Designing a minibinder against a helical face of hemerythrin

The binder covers a broad, polar patch formed by neighboring helices of the target, a hemerythrin from Acidobacteriota. Glutamates and aspartates dominate this surface, interspersed with lysine, arginine, histidine and a few hydrophobic side chains. The binder is an 88-residue helical protein that meets the patch with its first two helices.

Target sequence: MDAFTLLKNDHAEAADVLQKLAATDEDAAAERQQLFNKLKTALDIHAHIEETIFYPVLKQEAETREITLEAYDEHKEIKDLLKQLSGTEPTGNAWDNLVGDLKRTVEHHVKEEETEMFPKASAVFSQQQLEDLGTRMQQEKQRQQQQKAASAR

Starting binder sequence: NVEREMQEVRKLLYEIDDRAMEAKSELFQRSREGDERIKRKIRQLRKIIRLVRYAFRLMRQGGPSEDLVRLLRRIVEILRRYLEAVLQ

Structure prediction before any mutation:
């Protein structure tokens, strides 16, 4: 599985959870908390593999440097929103505004990666390089998932 | 009231963000030929988007106040003018 396929699958998972979270009734505090925890875990692991494996490689290439720096900035925004949501009661206007901001920011991030970054990267990197990156990211993703599962015990 | 004005500013920032993102996507599709003018516009749109994110951060960190509303409305005006100049 190459890097693009792995990351697009992560994007689809995050988008599905985020859509469900945004669609919850305003009184559904327990459901909101469960969906948010799932979303935060998925986005944290996704950002981690991108920032430690994928982005460093892309940042070295002139063709992908600028869009990669933009992606780092978007990750910072997403992390700030996740942190604020973690400290916010899962009902009320503050939560709703933060979820709306998060959904918009994630959607723009995914759109920029899939419509601009990935096409630029495919013109610079060979299919073998993309498969090697995908293997490294999949291994790190599994390691992160195991660590989070062990901490939840 | 201040709360209503903050929601109005939020909506205006969303509109600027949407317009900048859509324009950047359209210009990127057209940049197949490597036109330096298009590349420059894409970079300007990235700057606008970054400044919109900064404005959202100010909104989240500050409480509703007349001073914050006034600052954010000035930022919205500057960003709107920049976006229009880029899209010309």
């Amino acid at each position: 599985m190459d890097a693009f396929t792995l990351l697009k699958n992560d994007h689809a998972e995050a988008a599905d959870v985020l859509q469900k979270l945004a669609a919850t009734d305003e009184d559904a505090a327990a459901e909101r908390q469960q969906l948010f925890n799932k979303l935060k875990t998925a986005l944290d692991i996704h950002a981690h593999i991108e920032e430690t494996i994928f982005y460093p490689v892309l940042k070295q290439e002139a063709e992908t440097r600028e869009i990669t720096l933009e992606a780092y900035d978007e990750h910072k925004e997403i992390k700030d929103l996740l942190k604020q949501l973690s400290g916010t009661e899962p009902t009320g206007n503050a939560w709703d505004n933060l979820v709306g901001d998060l959904k918009r920011t994630v959607e723009h991030h995914v759109k920029e990666e899939e419509t601009e970054m990935f096409p630029k990267a495919s013109a610079v990197f060979s299919q073998q390089q993309l498969e090697d990156l995908g293997t490294r990211m999949q291994q790190e993703k599994q390691r992160q998932q195991q660590q989070k599962a062990a901490s939840a015990r | 009231n201040v709360e209503r004005e903050m929601q109005e500013v939020r909506k205006l920032l969303y509109e600027i963000d949407d317009r900048a993102m859509e324009a950047k996507s359209e210009l990127f599709q057209r940049s197949r030929e490597g036109d330096e003018r298009i590349k420059r516009k894409i970079r300007q749109l990235r700057k606008i988007i970054r400044l919109v994110r900064y404005a959202f951060r100010l909104m989240r960190q500050g409480g509703p106040s007349e001073d914050l509303v006034r600052l954010l409305r000035r930022i919205v005006e500057i960003l709107r003018r920049y976006l229009e100049a880029v899209l010309q």

Every structure and outcome here is computed, and none has been measured in a laboratory.

In the starting model, the binder's first helix runs along the target from N97, past D101, R104 and H108, to E116. Arginines on its second helix face the target's acidic E66, E70, E74 and E77. Each round makes one or two changes to the current lead, the best design so far, and is judged against it.

Round 1. F56D is evaluated for its effect on binding, and the prediction is strongly unfavorable. The binder's F56, on the second helix, only grazes the target's E77 and D101. With aspartate there, the model cannot place the binder with confidence, so there are no new contacts to read. A likely cause is that the change puts a negative charge between target carboxylates, where it would be repelled. The starting design remains the current lead.

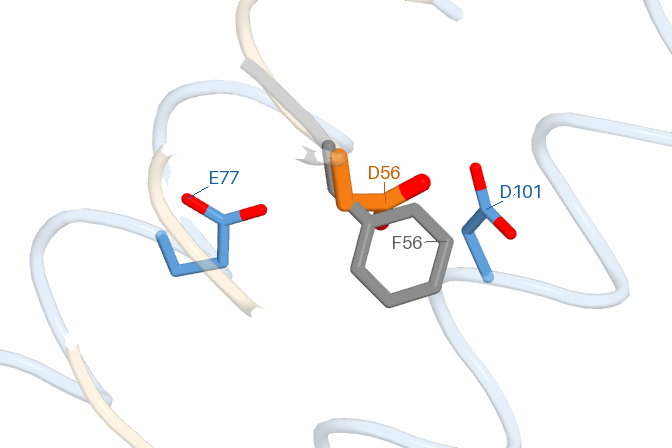
F56D near the target's E77 and D101, with the variant laid onto the earlier pose, the old side chain in gray, the new one in orange and target residues in blue. Only one of the repeated predictions is pictured each time, with dashes for its possible hydrogen bonds; the text follows the consensus of the predictions, so the two can differ.

Round 2. By the model's reckoning, the D17Y/K24Q variant is a stronger binder than the current lead. Both changes lie on the first helix. The binder's D17 lies against the target's H108 and hydrogen-bonds to it, whereas Y17 rests against the target's R104 and hydrogen-bonds to its backbone. The binder's K24 forms salt bridges with the target's E112 and E116, while Q24 merely brushes H108 and E112. Nearby, the binder's Y14 gains contact with the target's G100 and the backbone of N97. An aromatic ring is a good partner for an arginine side chain and may outweigh the lost salt bridges, but the two changes cannot be credited separately. Both are carried forward.

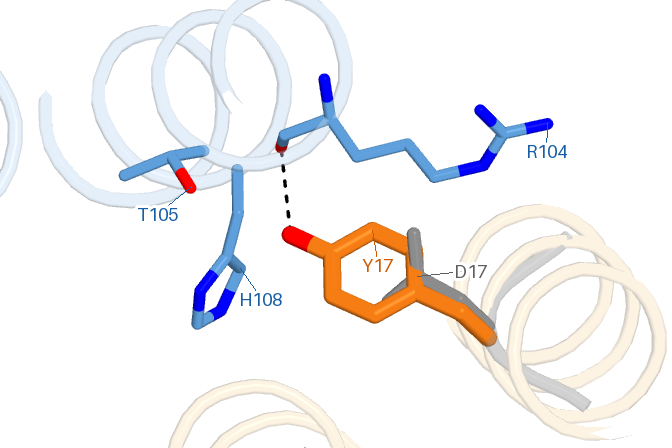
D17Y with the target's R104, T105 and H108, the old binder laid onto the new pose.

Round 3. The modeled complex suggests that F56L tightens binding relative to the current lead. In that lead, the binder's F56 sits against the target's D101 and R104, and leucine keeps only the D101 contact. The contacts alone do not explain the gain. Perhaps a smaller, more flexible hydrophobic side chain fits this spot more comfortably, without bringing in a charge as aspartate does. F56L is kept.

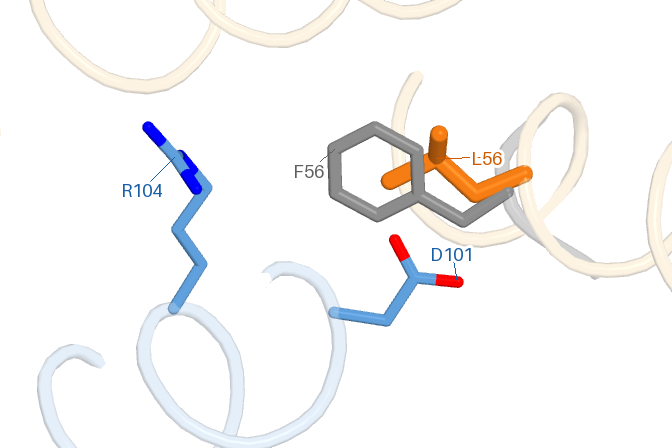
F56L beside the target's D101 and R104.

Round 4. It seems from the prediction that the Q7N/R60A variant binds far less strongly than the current lead. The binder's Q7, early in the first helix, hydrogen-bonds to the target's N97. Its R60, on the second helix, forms salt bridges with the target's E77 and D101 and lies against L81 and L98. The variant yields no trustworthy arrangement of the two proteins. Alanine can supply neither arginine's charge nor its long hydrocarbon stem, and asparagine may be too short to reach the target's N97. Either loss could be responsible, and the lead stands.

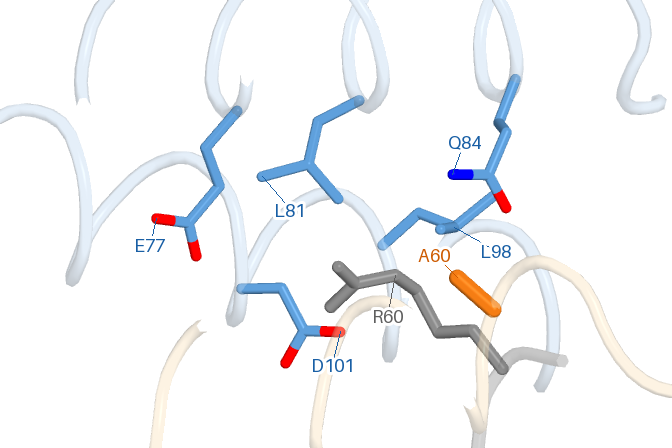
R60A amid the target's E77, L81, Q84, L98 and D101.

Round 5. M59L is assessed next, and the computed effect on binding is neutral. The binder's position 59 is on the second helix, but neither methionine nor leucine makes lasting contact with the target. Exchanging similar hydrophobic residues away from the contact surface plausibly leaves the interface alone. The lead keeps M59.

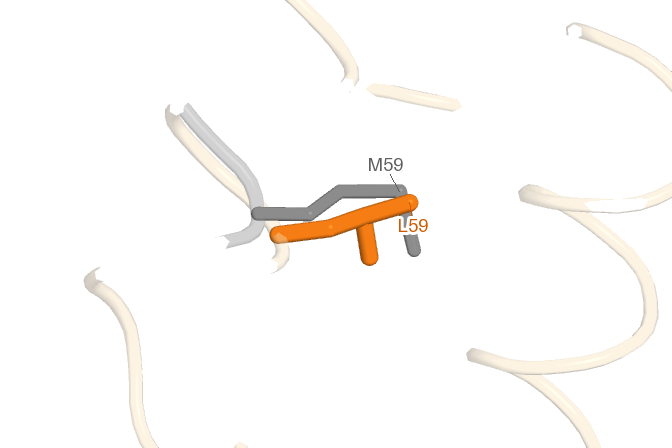
M59L, with no target residue close enough to be drawn.

Round 6. The model rates R10A/F28W a much weaker binder than the current lead. The changes sit toward opposite ends of the first helix. The binder's R10 lies against the target's N97 and pairs with D101, and alanine loses both interactions. The binder's F28 rests on the target's T115 and E116, while the larger tryptophan spreads over K111, E112 and T115 and hydrogen-bonds to E116. Meanwhile, the binder's Q7 and Y14 lose their hydrogen bonds to the target's N97. The missing arginine may loosen that end, or the bulky ring may push the helix out of position. Neither change is kept.

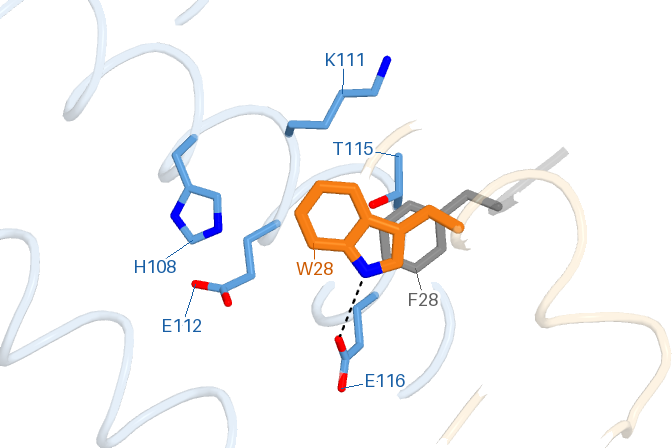
F28W with the target's H108, K111, E112, T115 and E116.

Round 7. The modeled complex indicates that M21A/F28V strengthens binding compared with the current lead. Both changes shrink side chains on the first helix. The binder's M21 lies against the target's E107 and H108, whereas alanine just skims H108. Valine at binder position 28 preserves the phenylalanine's contacts with the target's T115 and E116. Between the two positions, the binder's Q24 gains a hydrogen bond to the target's E116. Less bulk may let the helix settle and bring that glutamine within reach, although neither change is tested alone. The pair joins the lead.

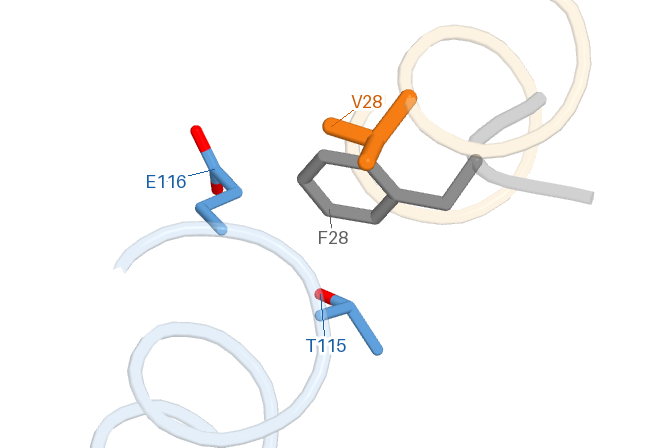
F28V against the target's T115 and E116.

Round 8. The Q24N/R46Q variant appears, in the model, to bind much less strongly than the current lead. The binder's Q24 by now hydrogen-bonds to the target's H108, E112 and E116. Its R46, on the second helix, lies along the target's E70 and forms a salt bridge with E116. Neither replacement holds on to the target, and the binder docks differently. Shortening one side chain and neutralizing the other probably undoes the attachment around the target's E116, with the share of each unknown. The lead is unchanged.

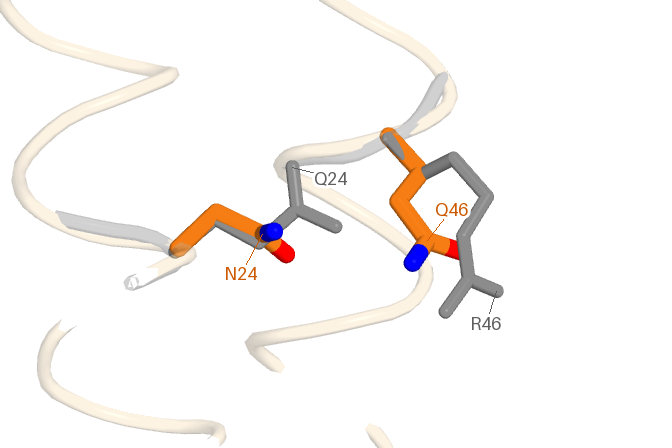
R46Q and Q24N, with the old binder laid onto the new pose and no target residue near enough to be drawn.

Round 9. Q7M/L56I is evaluated, and the predicted effect on binding is strongly unfavorable. Methionine loses the hydrogen bond from the binder's Q7 to the target's N97. At binder position 56, leucine's contact with the target's D101 gives way to a faint touch of isoleucine on E77. The binder's Y14 also slips away from the target's G100 and the backbone of N97 and D101. Methionine lacks glutamine's amide, and isoleucine branches closer to the backbone than leucine, so either could disturb this region. Both are dropped.

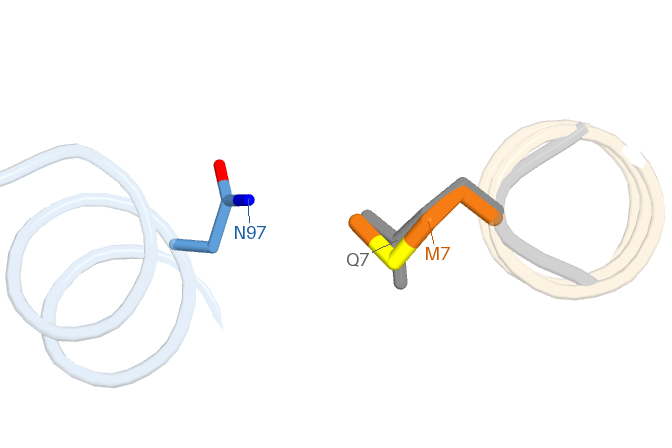
Q7M near the target's N97, with the old binder laid onto the new pose.

Round 10. By the model's estimate, D18E makes a weaker binder than the current lead. The binder's D18, on the first helix, forms a salt bridge with the target's R104, and glutamate does too. Farther along, the binder's Q24 loses its hydrogen bond to the target's E116 and comes to rest against E112. The extra methylene may shift the helix as the salt bridge accommodates it. Aspartate stays.

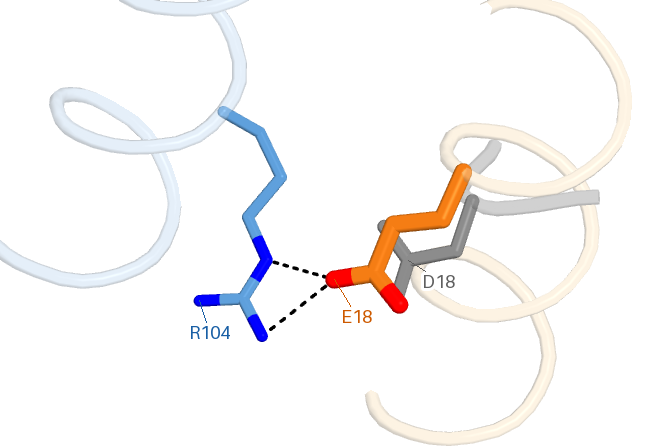
D18E beside the target's R104.

Round 11. The modeling suggests that R46L/R57E greatly loosens binding relative to the current lead. Both arginines belong to the binder's second helix, where R46 contacts the target's E70 and E116 and R57 pairs with E77. The model finds no reliable placement for the variant. Leucine removes one positive charge and glutamate reverses another, which probably suits this acidic surface poorly, though the effects cannot be separated. The lead keeps both arginines.

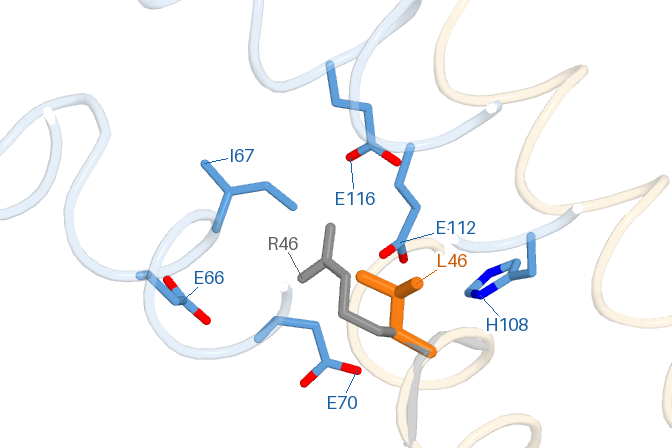
R46L near the target's E66, I67, E70, H108, E112 and E116, with the variant laid onto the earlier pose.

Round 12. It seems that R53V is modeled to bind about as strongly as the current lead. The binder's R53, midway along the second helix, forms salt bridges with the target's E70, D73 and E74. Valine gives these up and sits against the target's H108. The interface rearranges, with the binder's R57 picking up the target's D73 and its R50 contacting H108, while its Q24 loses hydrogen bonds to H108 and E112. The new contacts may compensate for the old, which shows that an arginine rich in salt bridges can still be replaceable. With no predicted gain, the lead retains R53.

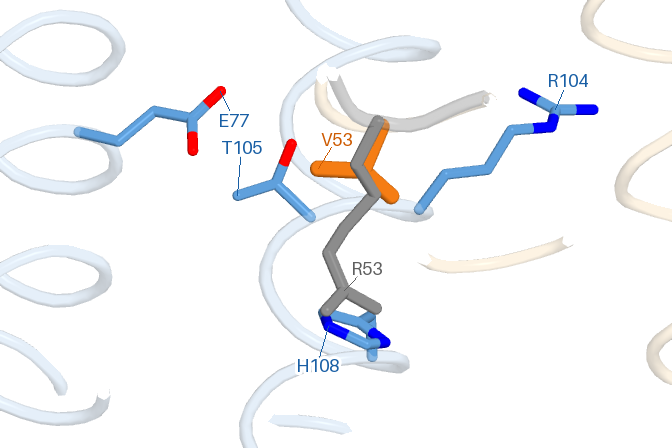
R53V with the target's E77, R104, T105 and H108, the old binder laid onto the new pose.

Round 13. R46W is examined for its effect on binding, and the computed verdict is heavily unfavorable. In place of arginine's contact with the target's E70 and salt bridge with E116, tryptophan lies across H108, K111, E112 and E116 and hydrogen-bonds to the last. The binder's Q24 loses all its hydrogen bonds to the target's H108, E112 and E116, so the ring seems to crowd it out. Lost charge may also matter, since it is shared with the glutamine and leucine variants at this position. The change is not kept.

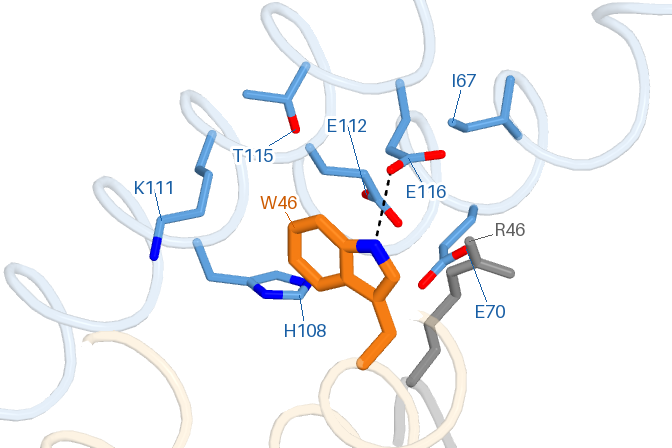
R46W among the target's I67, E70, H108, K111, E112, T115 and E116.

Round 14. The model reckons R10Y/R60S a weaker binder than the current lead. Tyrosine at binder position 10 still touches the target's N97 but loses the salt bridge with D101. The binder's R60 pairs with the target's E77, D80 and D101 and lies against L81 and L98, whereas serine offers only a hydrogen bond to Q84. The binder's R53 and R57 also lose salt bridges with the target's E70 and E77, respectively. Reduced charge pairing is a plausible cause, though neither change can be singled out. The lead stays as it is.

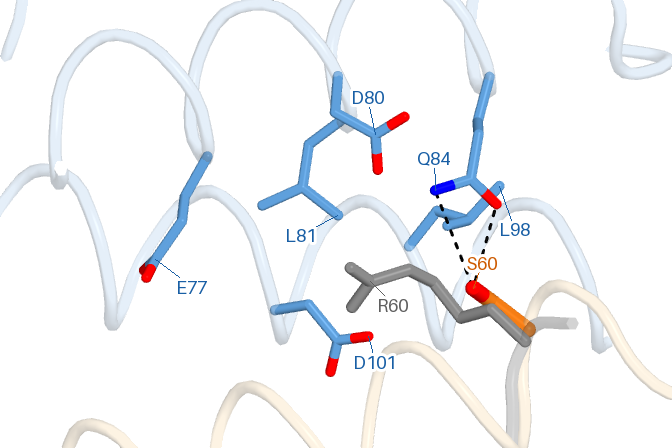
R60S with the target's E77, D80, L81, Q84, L98 and D101.

Round 15. The predicted complex suggests that L56V loosens binding sharply compared with the current lead. The binder's L56 rests on the target's D101, which the shorter valine scarcely reaches. As in round 9, the binder's Y14 loses the target's G100 and its hydrogen bonds to the backbone of N97 and D101. Valine and isoleucine both branch next to the backbone, unlike leucine and phenylalanine, so shape seems to matter here as well as hydrophobicity. Leucine stays.

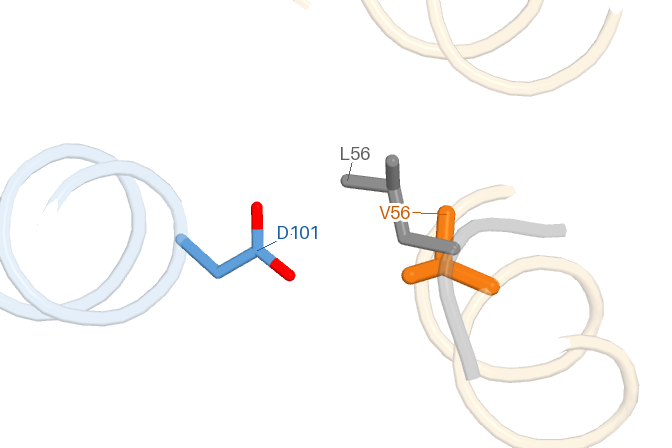
L56V beside the target's D101.

Round 16. The R50K variant appears, by computation, to bind about as strongly as the current lead. The binder's R50, on the second helix, forms a salt bridge with the target's E70, and lysine preserves it. Either long, positive side chain seems able to serve. The lead keeps R50.

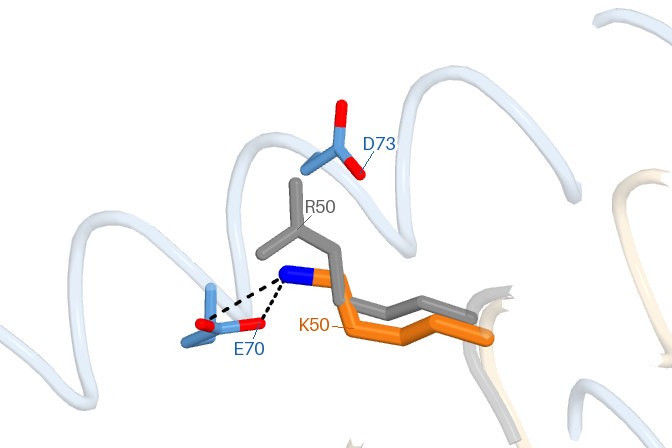
R50K near the target's E70 and D73.

The best design overall is the lead from round 7, carrying D17Y/M21A/K24Q/F28V/F56L. It is predicted to bind far better than the starting design, and its interface is modeled with confidence.

Final binder sequence: NVEREMQEVRKLLYEIYDRAAEAQSELVQRSREGDERIKRKIRQLRKIIRLVRYALRLMRQGGPSEDLVRLLRRIVEILRRYLEAVLQ

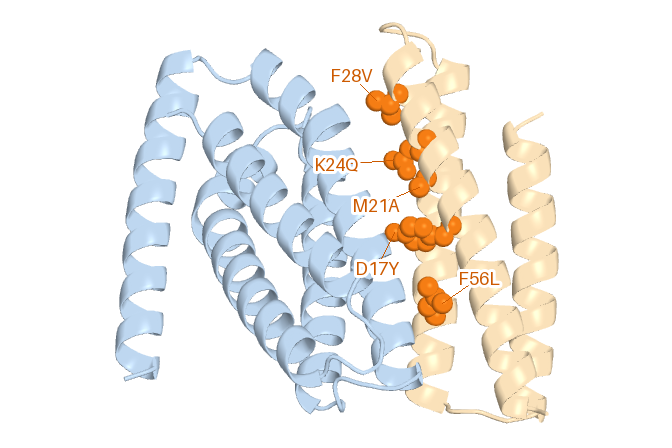
The whole final complex, with the target in pale blue, the binder in pale orange and side chains that differ from the start as orange spheres.

For this target, the predictions favor a first helix that offers well-fitted polar and aromatic groups. The binder's Q7, R10 and Y14 hold the region around the target's N97 and D101, while its Y17 and a short acid at position 18 engage the target's R104. Farther along, the favored combination is small residues at binder positions 21 and 28 flanking Q24, which hydrogen-bonds to the target's H108, E112 and E116.

On the second helix, the predictions favor long, positive side chains facing the target's acids. Arginine at binder position 46 has direct support, while the case for R57 and R60, like that for Q7 and R10, rests on paired changes. Binder position 50 accepts lysine, and position 53 tolerates valine. At position 56, leucine is the best of the residues tried against the target's D101.

The predictions argue against an acid or a side chain branched next to the backbone at binder position 56, against tryptophan at 46, against lengthening the acid at 18, and against removing arginines in pairs. Extra contacts from a bulky residue appear to be a poor trade when the neighboring hydrogen bonds are lost.